# Designing a minibinder against MazF

The target is the mRNA interferase MazF from Candidatus Hakubella thermalkaliphila.

Target sequence: MREPRRGDVYRINFDPSIGHEQEGLRYGIVIQSNFYSALSTTLVIPTPQGARPVHFHVPVWVKGEKTYALVEQLTTVDKTRRLRPERYISTLSAEDMESVSQAVKQLLGLDPNLL

Starting binder sequence: MATPEEKVEKIWQEFLEKLSKAESKKERRKVAFKAMKSLEKLTKKLKKKKKLDRGVLIKILKKALRVQEIAEEDDDDDDDDDDN

Folding the sequences together gives this model.
């Protein structure tokens, strides 16, 4: 019944077929604007499983435990396959989501000015 | 590999062209939605063909995030004359 919304955290089984991004069951943070909720896929940022922090790792709280949004590992997932209601964990605080959003903007600034 | 990157660039250039003709925030969002849909379709197509590596995916995702950011800018004063 719950539709995925920006800021929601799900337990996602990440697909190993796209490079060496984190595979397996990890939390993923939905970052796509709710305006695009009609799309069948959405953008998510995974959290680590023991990985060491590197650039664009933003501390966030999930279920009262501190973890990190690995912004540089953002990916896309199919909503109906990966974000089922029973996989919903929590929703990030507004403060944490703002921190993640700022890191995403920094990632875009490292992209050549959309030339 | 250049072929997937060229497809991303084509979608991006088409977005910019249509965006330059948009006269309201509603039109900008409509153009942005179509660009996002095109990027989604391209991603699915490349994944099915096993041509989606991490570099191409990152290029697509950065474009998608940039499309969303540009569509939400408030620097256009379009008067919004009931263009619902």
């Amino acid at each position: 019944m719950r539709e995925p919304r920006r800021g929601d955290v799900y337990r996602i089984n990440f697909d190993p077929s796209i490079g060496h991004e984190q595979e397996g069951l990890r939390y993923g943070i939905v970052i796509q604007s709710n305006f695009y909720s009609a799309l069948s896929t959405t953008l998510v940022i995974p959290t680590p499983q023991g990985a060491r922090p590197v650039h664009f790792h933003v501390p966030v709280w999930v279920k009262g435990e501190k973890t990190y949004a690995l912004v540089e590992q953002l990916t896309t997932v199919d909503k109906t396959r990966r974000l089922r209601p029973e996989r919903y964990i929590s929703t990030l605080s507004a403060e944490d989501m703002e921190s993640v959003s700022q890191a995403v903007k920094q990632l875009l600034g490292l992209d050549p000015n959309l030339l | 590999m250049a072929t997937p990157e060229e497809k991303v660039e084509k979608i991006w250039q088409e977005f910019l062209e249509k965006l330059s003709k948009a006269e309201s925030k509603k039109e900008r969002r409509k153009v942005a939605f179509k660009a996002m849909k095109s990027l989604e379709k391209l991603t699915k197509k490349l994944k099915k063909k096993k041509k989606l590596d991490r570099g191409v995916l990152i290029k697509i995702l950065k474009k998608a995030l940039r499309v969303q950011e540009i569509a939400e800018e408030d620097d256009d004063d379009d008067d919004d004359d009931d263009d619902n």

Every structure and binding outcome described here is computed rather than measured.

## Helices 2 and 3 of the binder

The first mutant is R29P/E40D/E69K. Binder R29 rests on target F35, E40 hydrogen-bonds to the side chains and backbone of target S40 and T41, and E69 grazes target L108. In our computational screen, the mutant is predicted to weaken binding greatly, and no reliable complex emerges. Proline may disrupt helix 2, and aspartate may be too short for glutamate's bonds.

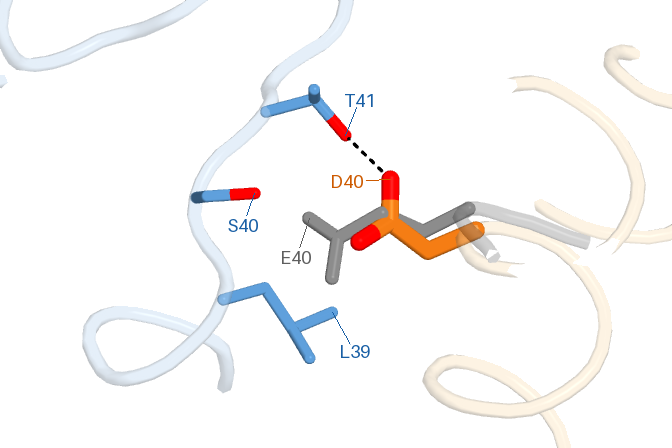
E40D beside target L39, S40 and T41, with the old side chain gray, the new one orange and target residues blue. Only one of the repeated predictions is pictured each time, with dashes for its possible hydrogen bonds; the discussion ignores those that don't recur across predictions.

M36L/E40V/E69Q revisits two of those positions and alters M36, which lies against target Y36 and L39. These changes render the modeled binder far less sticky, leaving its placement uncertain. Valine has no polar side chain to offer target S40 and T41, a plausible cause.

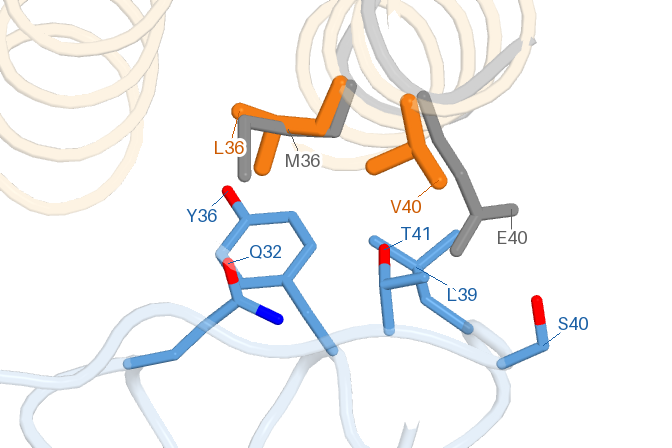
E40V and M36L, overlaid on the earlier pose, with target Q32, Y36, L39, S40 and T41.

K47R/L57V/L65F alters a salt bridge to target D15, a light touch on target T75 and T76, and a leucine nestled among target L43, L74, V104 and L108, respectively. When it is modeled, the complex is severely destabilized and has no dependable structure. Phenylalanine may be too bulky for that hydrophobic patch.

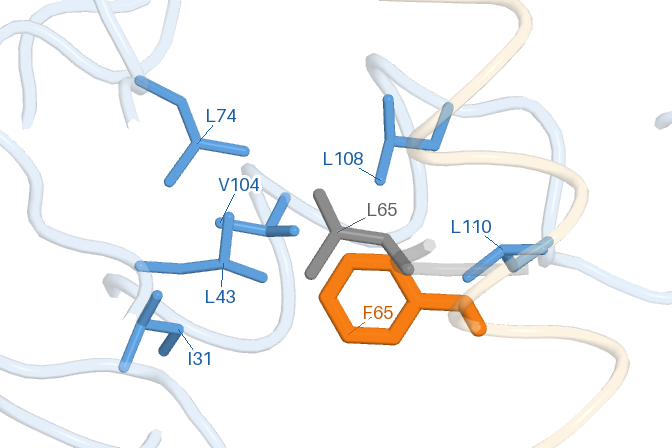
L65F among target I31, L43, L74, V104, L108 and L110.

In R29N/R54K/A71H, the old R29 contacts target F35, R54 bonds to the backbone of target E72 and L74, and A71 brushes target Y36. The screen predicts stronger binding, and this mutant becomes the current lead. N29 still meets F35, K54 shifts to target G19, and H71 leans on F35 while hydrogen-bonding to Y36. Elsewhere, binder E72 gains a salt bridge to target R6, and binder L61 leaves target L43. Histidine's polar ring plausibly suits the two aromatics, though its contribution is not isolated.

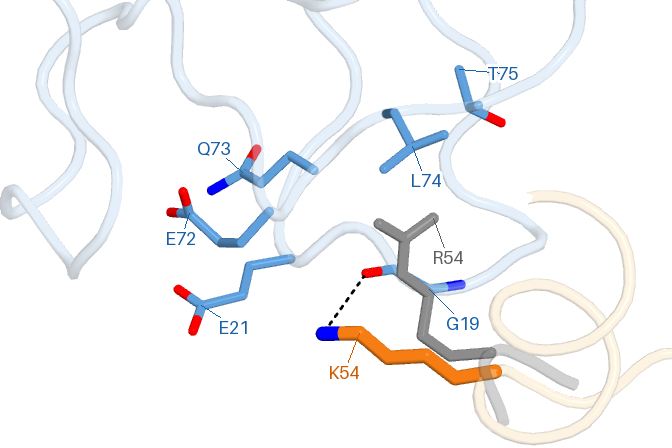
R54K near target G19, E21 and E72 through T75.

## Polar contacts and neighboring packing

E40V/R66K/E72A alters the binder's bonds to target S40 and T41, its contact with target L110 and its salt bridge to target R6. The changes leave the binder much less sticky in the prediction, without a settled orientation. Removing two polar attachments together probably costs too much.

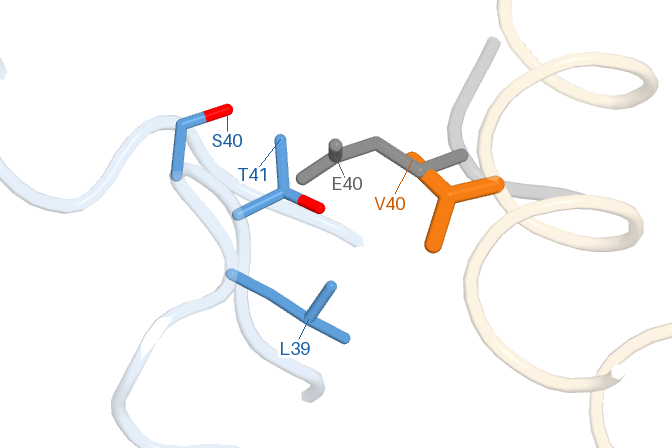
E40V beside target L39, S40 and T41.

For M36R/K62S/E69Y, the lead's M36 touches target Q32 and Y36, K62 lies along target L108, and E69 pairs with target K105. The modeled complex is strongly destabilized, and its geometry is unresolved. Arginine may bring charge into a largely nonpolar contact, while tyrosine cannot retain the salt bridge.

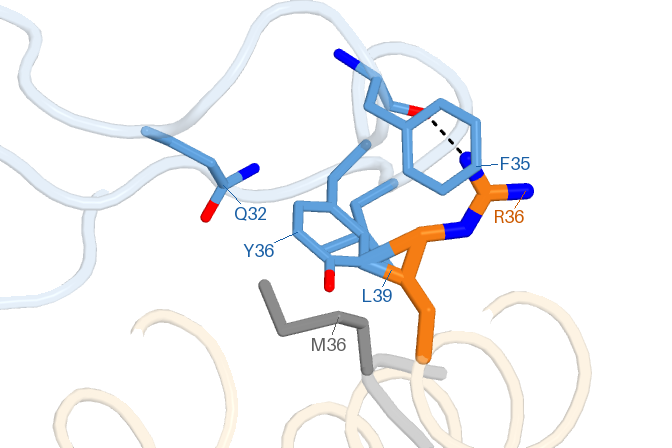
M36R near target Q32, F35, Y36 and L39.

E40N/K54N/K62F replaces the residues that meet target S40 and T41, G19, and L108, respectively. Binding is predicted to weaken sharply, with no trustworthy docking arrangement. Asparagine can hydrogen-bond, but at position 40 it may lack the necessary reach and charge.

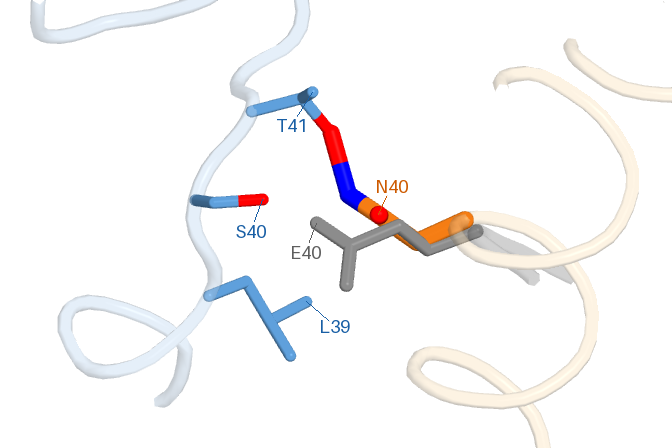
E40N beside target L39, S40 and T41.

E40V/Q68D alters the same glutamate along with Q68, which bonds to the backbone of target I31 and S33. The pair makes the modeled binder far less sticky, and its position cannot be established. Valine forfeits one set of bonds, and aspartate, shorter than glutamine and lacking its amide donor, probably disturbs the other.

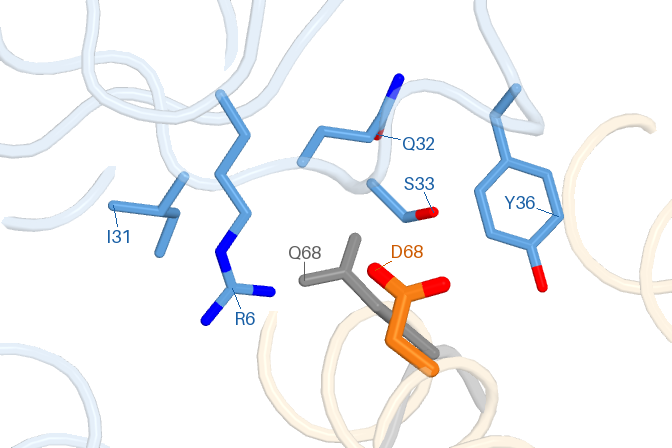
Q68D, overlaid on the earlier pose, with target R6, I31, Q32, S33 and Y36.

In A32L/M36Q/L61E, the original A32 and M36 both touch target Y36, and L61 sits against target L74 and T75. Modeling shows a greatly destabilized complex with no credible structure. Burying glutamate beside a leucine is a likely penalty, as is making position 36 more polar.

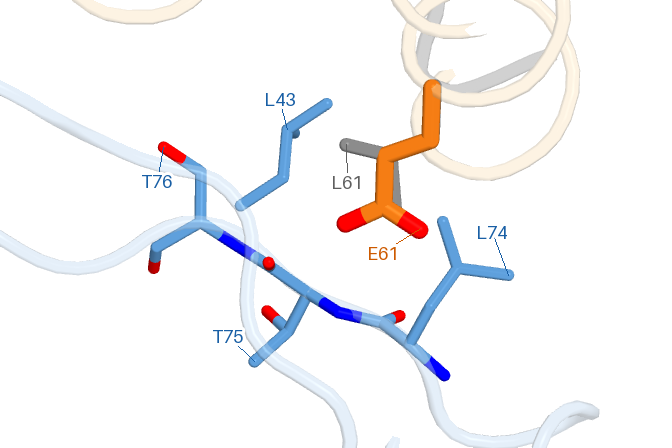
L61E, overlaid on the earlier pose, with target L43, L74, T75 and T76.

## Around target L43 and the F35–T41 stretch

A64M/D74S/D81A changes an alanine that just reaches target L43 and two aspartates without steady target contacts. The screen predicts stronger binding, so the current lead takes on all three changes. M64 now packs against L43, while binder S74 and A81 remain unengaged. The binder's M36 loses target Q32, and its E72 loses target R6. Methionine probably fills spare hydrophobic space, although the reduced negative charge could also matter.

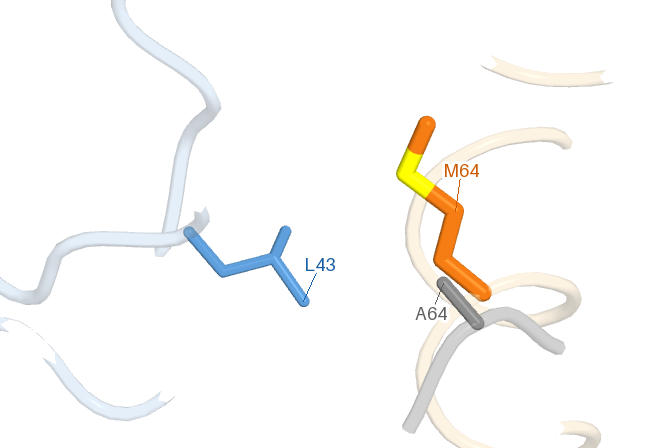
A64M beside target L43.

E40R/E69V/E72K replaces the glutamate bonded to target S40 and T41, plus two that skim target L108 and S33. It renders the binder much less sticky in the model. R40 keeps a bond to S40 but loses the backbone bonds and the bond to T41. V69 still skims L108, and K72 finds no steady partner. Arginine, chiefly a hydrogen-bond donor, seems a poor substitute for an acceptor here.

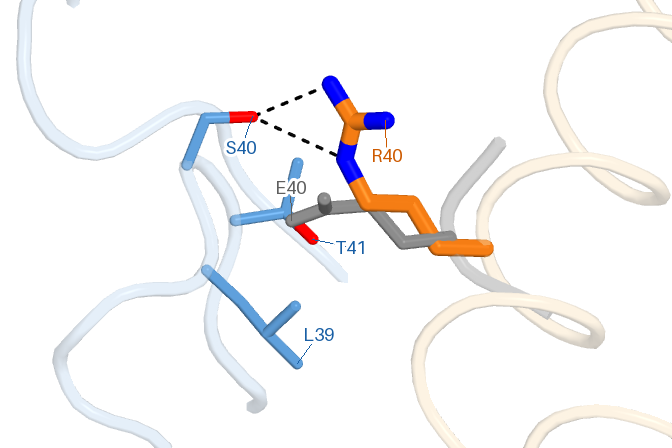
E40R beside target L39, S40 and T41.

In A32L/F33M, the lead's A32 touches target Y36, and F33 spans target F35, A38 and L39. When the pair is modeled, the complex is about as stable as before, and the lead is retained. L32 keeps Y36, M33 contacts F35 and Y36, and binder K62 gains target D111. This surface appears to tolerate some exchange of hydrophobic side chains.

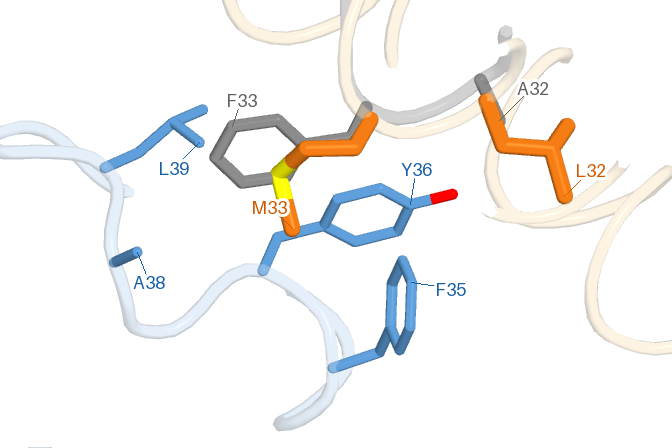
F33M and A32L with target F35, Y36, A38 and L39.

N29M/K54R alters the binder's contacts with target F35 and G19. The screen predicts weaker binding. M29 stays on F35, R54 touches target I18 and recovers its backbone bonds to target E72 and L74, and binder L61 regains target L43. These added contacts do not explain the decline.

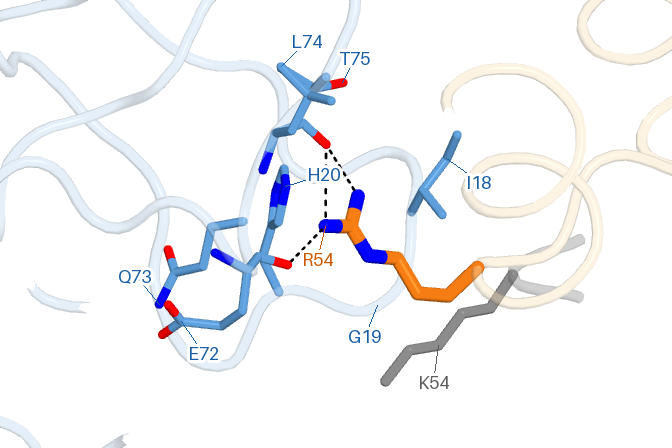
K54R near target I18 through H20 and E72 through T75.

## The V104–L108 patch and nearby surfaces

In K54E/L65F/R66Q, the old K54 meets target G19, L65 contacts target L74, V104 and L108, and R66 grazes L108. The computed binder becomes far less sticky. E54 bonds to target H20, Q66 meets target L110, and binder E69 pairs with target K105. F65 keeps V104 but trades L74 and L108 for target I31, K105 and L110. The ring may again be too large to seat properly, though the charge reversal at 54 could contribute.

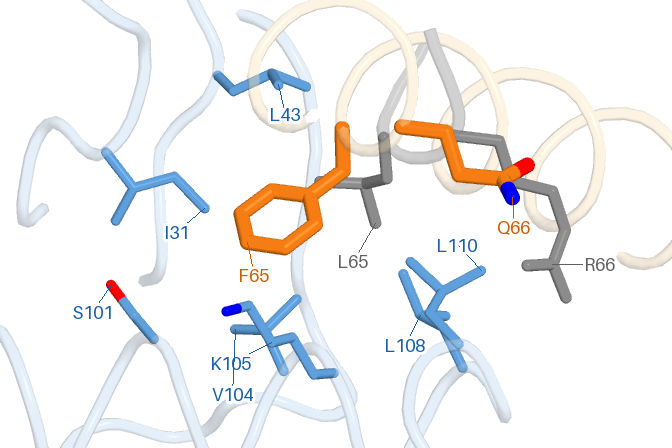
L65F and R66Q with target I31, L43, S101, V104, K105, L108 and L110.

A32D/M64P replaces residues resting on target Y36 and L43. The modeled complex is heavily destabilized, with no clear binding mode. Proline likely distorts helix 3, and aspartate would press a charge against an aromatic ring.

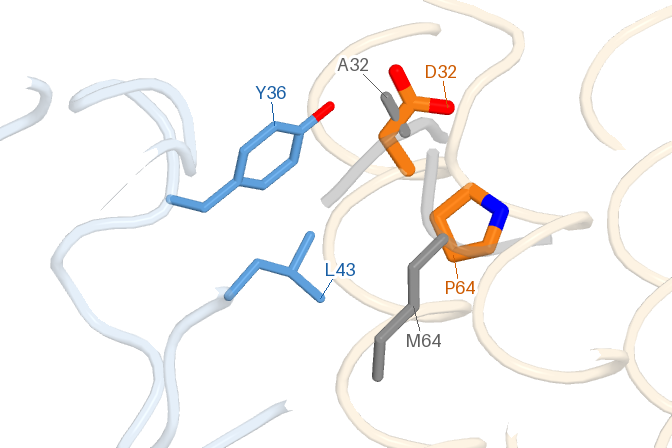
M64P and A32D, overlaid on the earlier pose, with target Y36 and L43.

For N29A/F33M/L57V, the lead's N29 touches target F35, F33 covers target F35, A38 and L39, and L57 reaches target I18. Binding is predicted to weaken. A29 retains F35, M33 meets F35 and target Y36, and V57 has no lasting contact. Since F33M was tolerated alongside A32L, suspicion falls on the shortened side chains at 29 and 57.

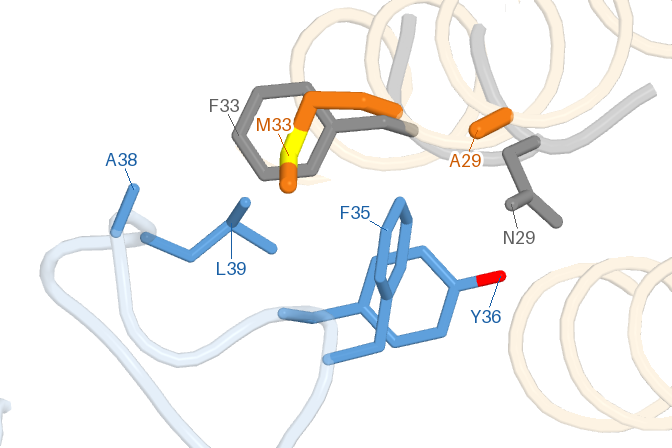
F33M and N29A with target F35, Y36, A38 and L39.

M36R/L65A changes the methionine on target Y36 and the leucine among target L74, V104 and L108. It makes the binder far less sticky in the prediction, and no convincing complex forms. Both helices probably lose hydrophobic packing, one through added charge and the other through a cavity.

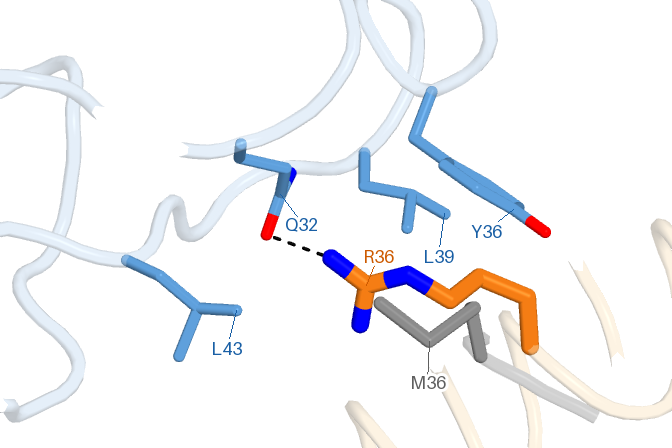
M36R near target Q32, Y36, L39 and L43.

L57Y/L65V alters the leucine on target I18 and the one among target L74, V104 and L108. When it is modeled, the complex is stabilized, and the mutant becomes the current lead. Y57 hydrogen-bonds to target T75 and T76, including the T76 backbone. V65 keeps V104 and L108, and binder E72 recovers its salt bridge to target R6. Tyrosine's reach and hydroxyl seem suited to the threonines, while valine may simply be tolerated.

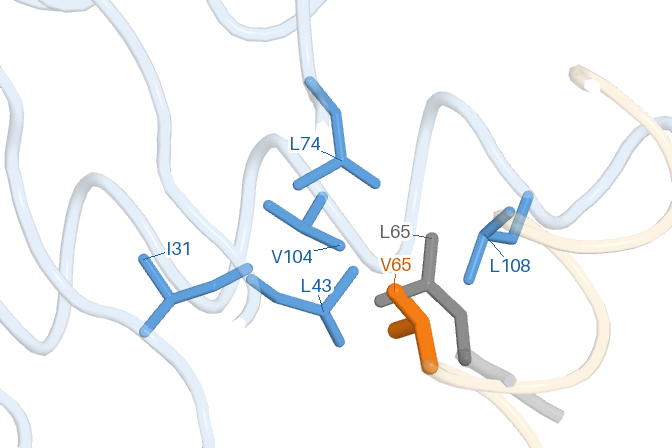
L65V among target I31, L43, L74, V104 and L108.

## What MazF asks of a binder

The best design carries R29N/R54K/L57Y/A64M/L65V/A71H/D74S/D81A. It is predicted to bind far better than the starting design, and its interface is modeled with confidence.

Final binder sequence: MATPEEKVEKIWQEFLEKLSKAESKKERNKVAFKAMKSLEKLTKKLKKKKKLDKGVYIKILKKMVRVQEIHEESDDDDDDADDN

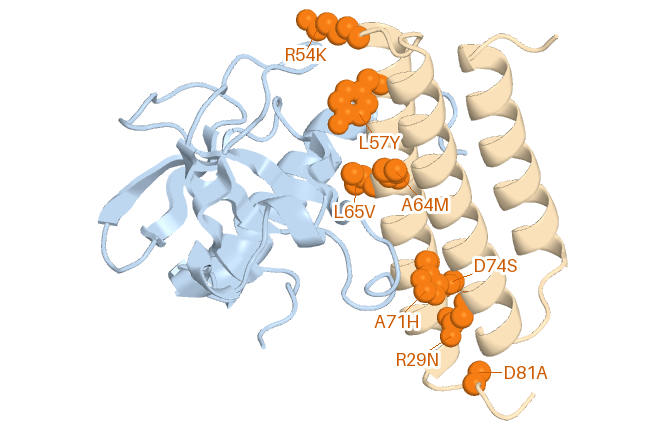
The final complex, with the target pale blue, the binder pale orange and side chains that differ from the start as orange spheres.

Because every mutant combines changes, the preferences at individual positions are inferences. On helix 2, the predictions favor glutamate at 40 to bond with target S40 and T41; every mutant replacing it fares much worse. They also favor hydrophobic residues at 32, 33 and 36 against target F35, Y36, A38 and L39, with methionine retained at 36.

On helix 3, they favor nonpolar packing by L61, M64 and a medium-sized aliphatic residue at 65, together covering target L43, L74, V104 and L108. Polar groups complete the interface: Y57 bonds to the target's T75 and T76, Q68 to its I31 and S33 backbone, H71 to its Y36, and E72 to its R6.

The predictions disfavor proline in either helix, charge at 32, 36 or 61, aspartate at 68, and either phenylalanine or alanine at 65.